# A minibinder against a bacterial ferritin-like protein

The target is a bacterial ferritin-like domain-containing protein. Its site is a largely nonpolar helical surface, with scattered charges and adjoining loops.

Target: MPIQLEFSESMKRELQKIYSVEFTLADGLKMLSAMSQNPELKAALETHQRETEVHLERIRQICAKHGWSPIGMPSPAIRAMALEAMLTLAGPDPSPVVDAHIIAAAQKSEHFEMACYGFARQLAMLVGDEESAALLQQTLDEEKKTDELLTQIAESGINEAAASQADPQYALSHGTNARMF

Starting binder: SDDEDDAGLTPEELEAKRRRARIRLAMMEFMIRMFMGEAVQRVKSGEITAEAAVAELKASIDEMIAIFTGN

This is the structural model for those sequences.
Amino acid sequence: MPIQLEFSESMKRELQKIYSVEFTLADGLKMLSAMSQNPELKAALETHQRETEVHLERIRQICAKHGWSPIGMPSPAIRAMALEAMLTLAGPDPSPVVDAHIIAAAQKSEHFEMACYGFARQLAMLVGDEESAALLQQTLDEEKKTDELLTQIAESGINEAAASQADPQYALSHGTNARMF
Amino acid sequence: SDDEDDAGLTPEELEAKRRRARIRLAMMEFMIRMFMGEAVQRVKSGEITAEAAVAELKASIDEMIAIFTGN
């Protein structure tokens, strides 16, 4: 098999894997948003859920261009991450600590996706498909932006909520953030 | 036992219990949809037969039930 055909086959398999990841996350983000209580976190998760539906459409477009089905083997990694999150989140009542765990679960999946999209983008470049590489780069940039936003929410909003619960006088006298994570 | 505990609960405690039940139901629904989606993808990709997928789906659901009833 010529080297470019081998890269094309790798690109197909990677896109099929990412499609299963995004398909799972489209539902998972709805659930995480419903469980969250911090309004900035809830809004960020809802926005990213809508972005995830667009990511699925981009994968379908790329696959259609190549005559590929986006359906392939599902990702065992996303299943494992989802189970880990459920084991952590199934017991506690909503709280700032639960919000911190929701952020952690979301960020783990974002970093997994950044690795996957980075590789898929490189494969698209290697097969000379610059149009698909540009779509994949756009998704990669959106994943990075979400990861950065979630970090900002964790460091500013959830730390302030935790500090307010421990010392109500802190909440009355300060509008400052403190680091969490 | 959840039913007998209701009689001794304040309104706040009862609402927290209801909220917790809704969250657990949402988690189970998500997991069931994930397992079903995986099964459909594997059958459509030709990896497994529909019969094998149903068996694996049942095993996944049994594990989920054990997690939520054992926790």

The binder meets it with helix 2 (including positions 19–45), a loop (47) and helix 3 (including 60–68). Every structure and binding effect here is predicted by computation, not measured. Each candidate is compared with the parent sequence, the best design so far, and only favored replacements carry forward.

## Along helices 2 and 3

What does R19→K + M34→L do?

Prediction: The calculation disfavors it. Binder K19 loses arginine's contact with target P94. Binder L34 keeps target T24 and R79 but loses A82, perhaps because leucine has less reach than methionine.

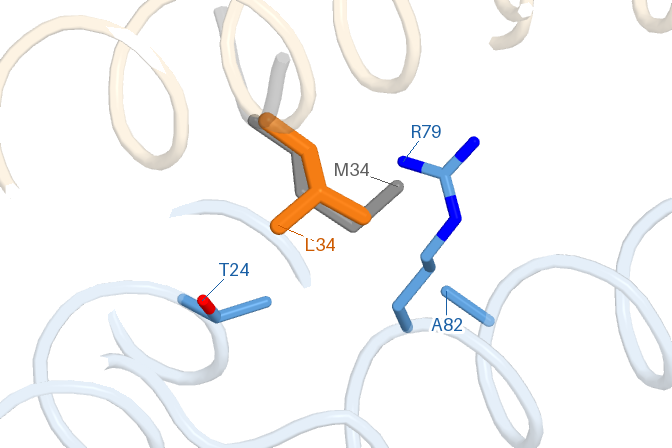
M34→L beside target T24, R79 and A82, with the old side chain gray, the new orange and target residues blue. These views use one predicted model apiece and draw its polar contacts as dashes; the text goes by what most predictions agree on, which may be fewer bonds.

How does R33→F + F68→I fare?

Prediction: It is strongly disfavored. In the parent sequence, R33 forms a salt bridge with target D27 and F68 rests on target A90. The candidate cannot be placed reliably, but phenylalanine could not preserve that charge pairing.

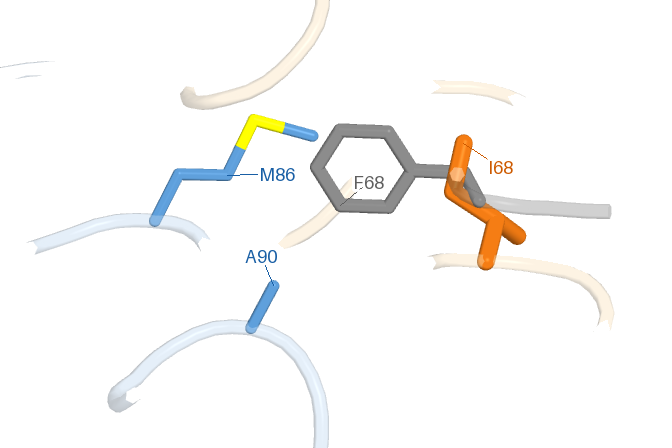
F68→I near target M86 and A90.

What about R24→L + M27→I + F30→M?

Prediction: The calculation heavily disfavors this candidate. Binder R24 only grazes target A90, but M27 nestles among the target's methionines and F30 covers target T24, D27, G28, M31 and A82. Reshaping this central packing may be costly, though no dependable structure shows how.

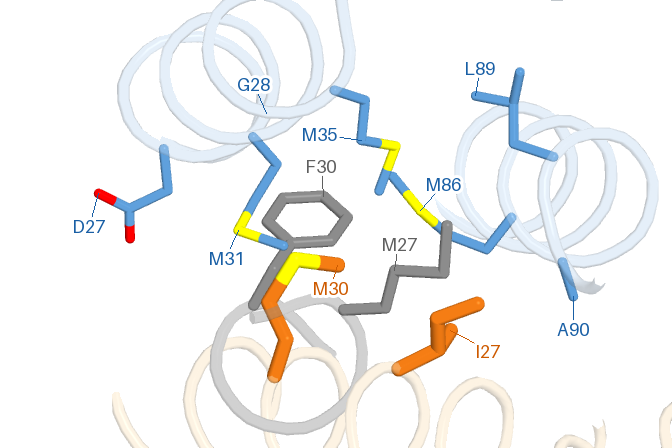
F30→M + M27→I among target G28, M31, M35 and M86.

What follows from A26→I + S60→D?

Prediction: The pair is favored and enters the parent sequence. Where alanine hardly reaches target M31, binder I26 lies against target M31 and A34. Binder D60 turns serine's hydrogen bond with target R79 into a salt bridge. Either change could account for the gain.

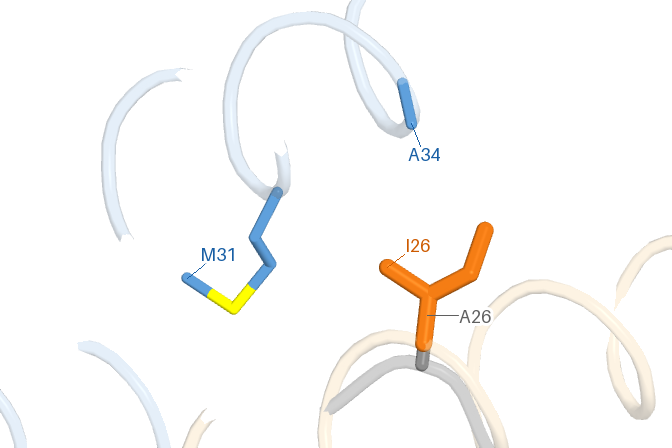
A26→I beside target M31 and A34.

## Around target R79 and its neighbors

How does R33→D + E38→Y compare?

Prediction: It is disfavored by a wide margin. The binder's salt bridges to target D27 and R79 disappear. Binder Y38 reaches target S20, F23, I71 and P74 and hydrogen-bonds to the G72 backbone, apparently without making up the loss.

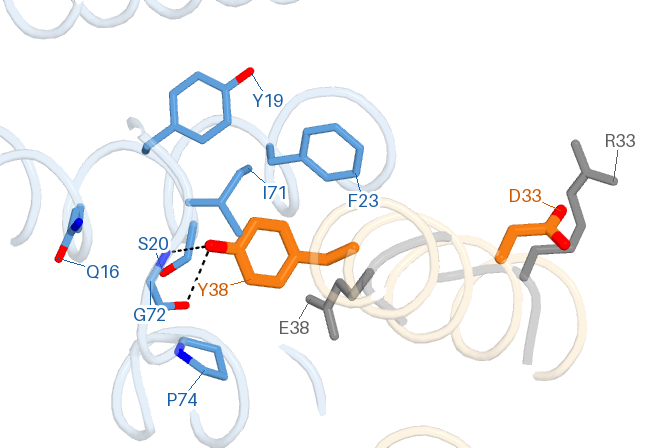
E38→Y + R33→D near target S20, F23, G72 and P74, with the old binder overlaid on the new pose.

What happens with I23→M + E63→I + I67→W?

Prediction: The calculation is essentially indifferent, so the parent sequence stays. Binder M23 keeps target M35 but loses P94, I63 leaves target L83, and binder F68 loses target A90. The bulkier binder W67 touches target M86 and L87, just as isoleucine does. These contacts do not explain the tie.

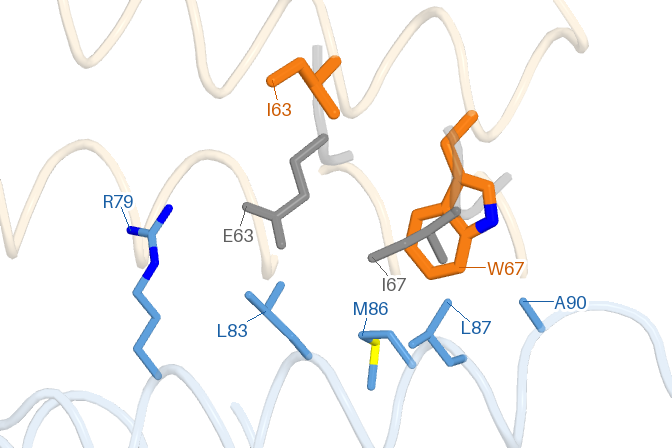
I67→W + E63→I near target L83, M86 and L87.

And D60→Y + E63→L?

Prediction: This pair is strongly disfavored. No trustworthy pose emerges. Binder D60 normally pairs with target R79 while E63 touches target L83, so removing acids near that arginine is a plausible cause.

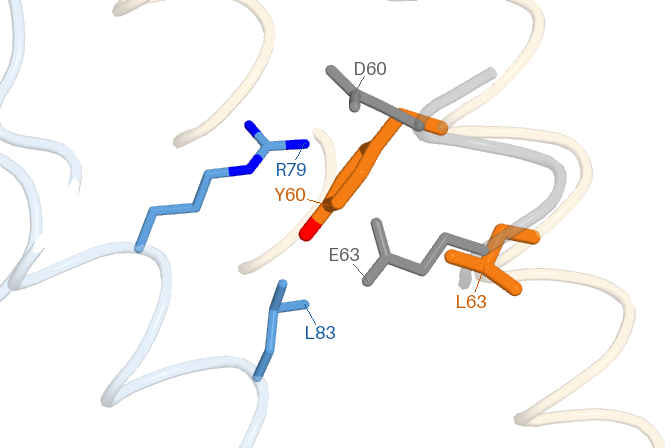
E63→L + D60→Y near target R79 and L83, with the candidate overlaid on the earlier pose.

Where does R19→K + F35→R + E63→L lead?

Prediction: The calculation sharply disfavors it. Binder R35 still touches target R79, but brings a positive charge where phenylalanine was neutral, and binder D60 loses its salt bridge. Repulsion probably contributes. Binder K19 and L63 also slip away from target P94 and L83, respectively.

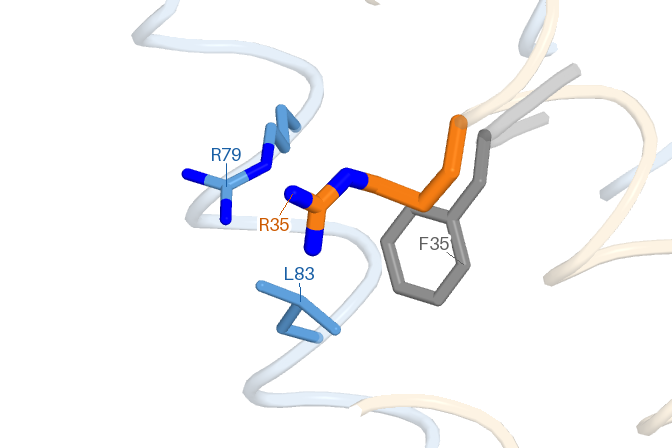
F35→R beside target R79 and L83.

What of I26→R + M34→I + D60→T?

Prediction: It is heavily disfavored. Its placement is uncertain, leaving only the old contacts as a guide. Arginine puts charge where binder I26 meets nonpolar target M31 and A34, threonine cannot form a salt bridge with target R79, and branched isoleucine may fit poorly between target T24 and A82.

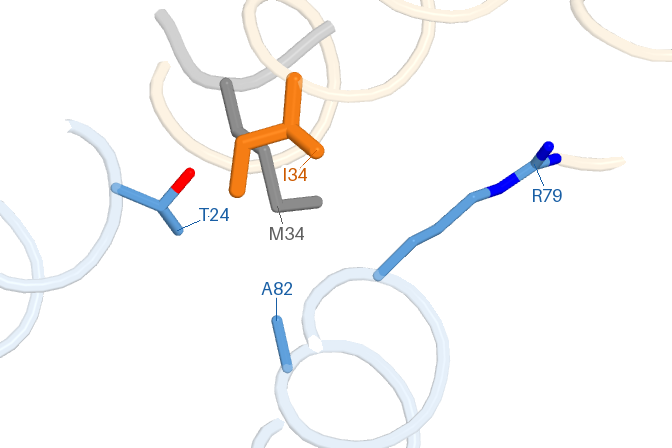
M34→I beside target T24, R79 and A82.

## The methionine patch and its rim

What comes of M27→Q + M31→Y in the binder?

Prediction: The calculation favors the pair, and both are kept. Binder Q27 retains target M31 and M35, gives up M86 and A90, and hydrogen-bonds to the L89 backbone. Binder Y31 keeps target M86, adds target M31 and A82, and hydrogen-bonds to the backbone of A82 and M86. Polar groups seem to suit this greasy patch when they find backbone partners.

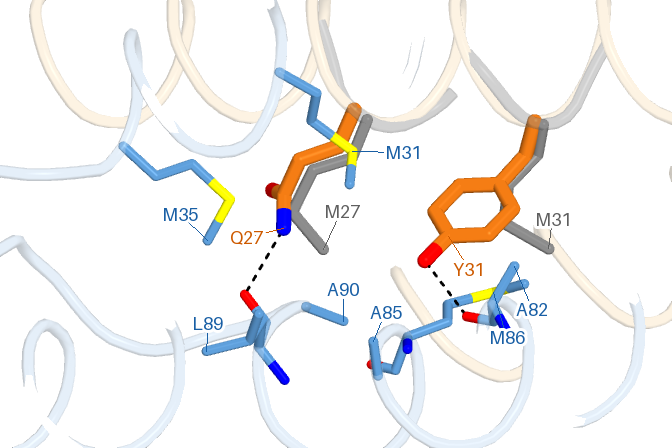
M27→Q + M31→Y among target M31, M35, A82, M86 and L89.

How is F30→V + F35→Y + E47→P judged?

Prediction: The trio is strongly disfavored. Binder F30 spreads across the target helix around G28, F35 touches target R79 and L83, and E47 skims target M73. Valine may be too small to replace the ring, but without a reliable model the cause stays open.

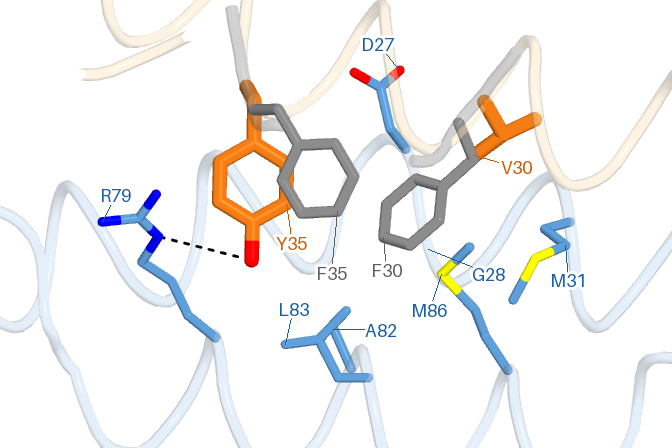
F30→V + F35→Y near target G28, M31, R79 and L83.

What does I23→L + R33→E + F68→D bring?

Prediction: The calculation disfavors it heavily. Binder L23 adds target A34 and M35 to its P94 contact, while binder I26 loses target A34. Binder E33 confronts target D27 with like charge, and D68 largely abandons target M86 and A90. Repulsion and lost packing likely outweigh any gain.

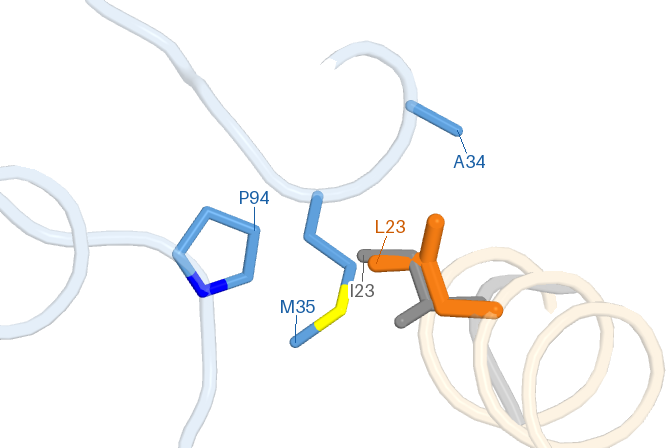
I23→L beside target A34, M35 and P94.

What about neutral amides, R20→N + R33→Q + F68→N?

Prediction: These are also strongly disfavored. Binder N20 exchanges a salt bridge with target D93 for a hydrogen bond, Q33 scarcely reaches target D27, and N68 only brushes target M86 and A90. Merely avoiding repulsion appears insufficient.

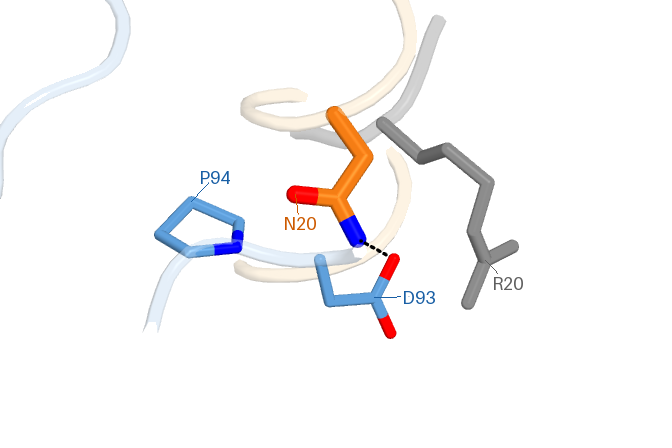
R20→N beside target D93 and P94.

How does Y31→R + E38→Y turn out?

Prediction: By a large margin, the calculation disfavors it. Binder R31 retains only target M86, losing tyrosine's backbone hydrogen bonds, and binder M64 and I67 lose that methionine. Binder Y38 lies against target P74, P76 and R79 without a salt bridge. Both lost sets of polar interactions may matter.

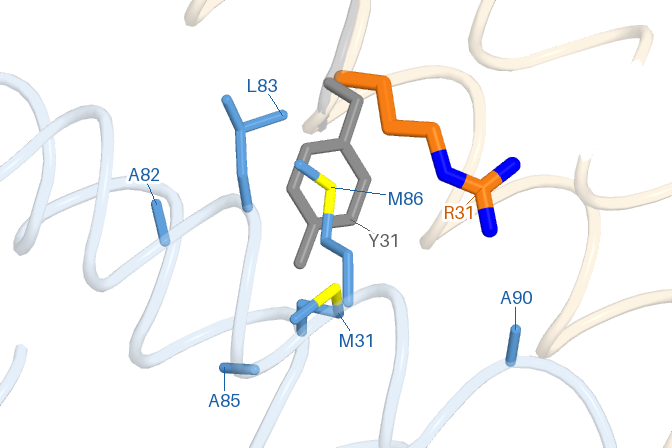
Y31→R among target M31, A82 and M86.

## The target's F23–D27 stretch and the loops

What is the effect of R33→H + E47→F?

Prediction: The candidate is disfavored. Binder F47 settles on target M73, which glutamate only skims, but H33 hardly touches target D27. The added loop contact seems not to repay the lost salt bridge.

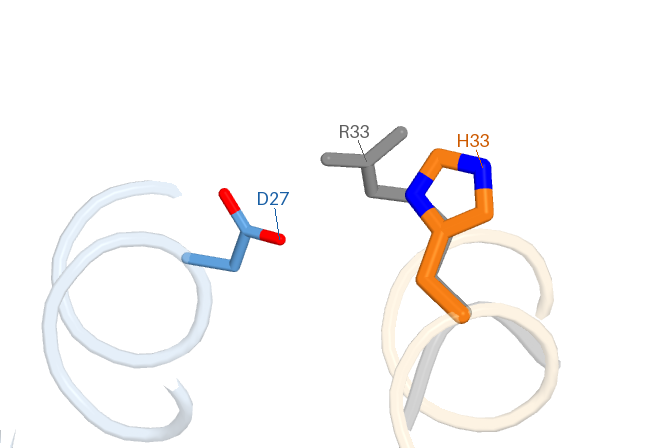
R33→H beside target D27.

And M34→F + G37→N + E47→Q?

Prediction: Favored by the calculation, this becomes the parent sequence. Binder F34 keeps methionine's contacts with target T24, R79 and A82, N37 reaches target F23 where glycine makes no lasting contact, and Q47 closes onto target M73. Binder S45 gains target G72, although F30 loses target A82 and F35 loses target R79. Broader coverage may explain the joint gain.

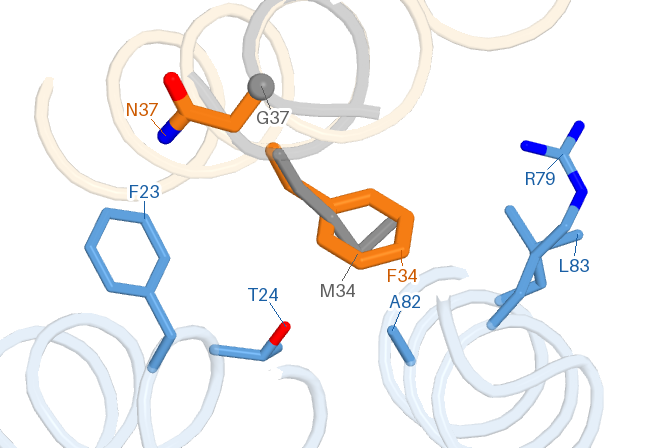
M34→F + G37→N near target F23, T24, R79 and A82.

What results from R19→L + F68→W?

Prediction: The calculation disfavors the pair. Binder position 19 still grazes target P94, and W68 touches target M86 and A90 as phenylalanine does. The contacts offer no explanation.

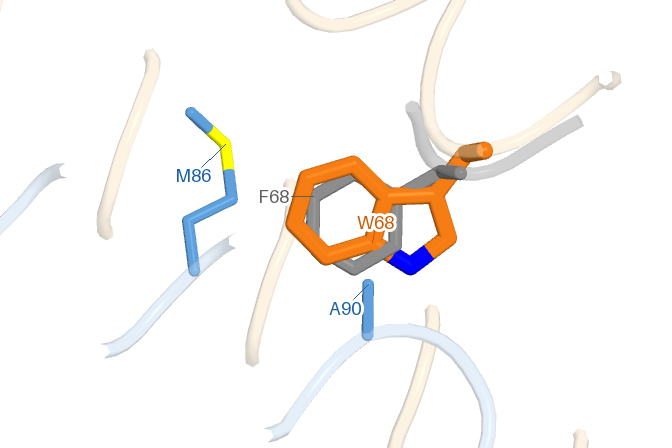
F68→W beside target M86 and A90.

## The whole interface

The best design carries A26→I + M27→Q + M31→Y + M34→F + G37→N + E47→Q + S60→D. The calculation strongly favors it over the start and models its interface confidently.

Final binder: SDDEDDAGLTPEELEAKRRRARIRLIQMEFYIRFFMNEAVQRVKSGQITAEAAVAELKADIDEMIAIFTGN

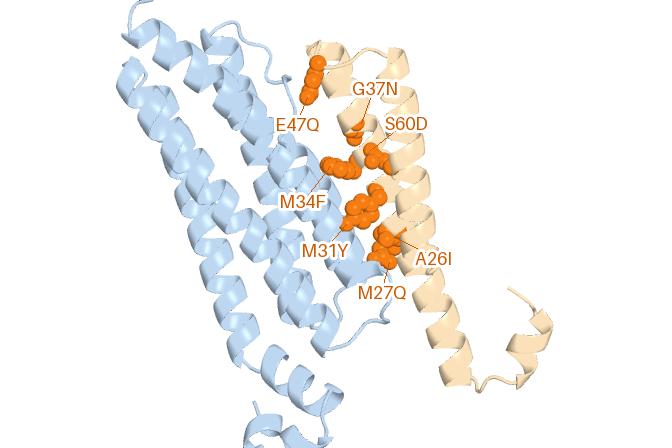
The final complex, target pale blue and binder pale orange, with side chains that differ from the start as orange spheres.

What does this target want? Because replacements come in groups, individual preferences are inferences. The predictions favor nonpolar packing from binder I26, F30, F34 and F68, with Q27 and Y31 hydrogen-bonding to the target backbone and the amides N37 and Q47 covering the edge. They also favor complementary charges: binder R20 against target D93, R33 against target D27, and E38 and D60 against target R79.

They disfavor candidates that remove those salt bridges, put like charge beside target D27 or R79, introduce arginine at binder 26 or 31, or give up the phenylalanine at binder 30 or 68.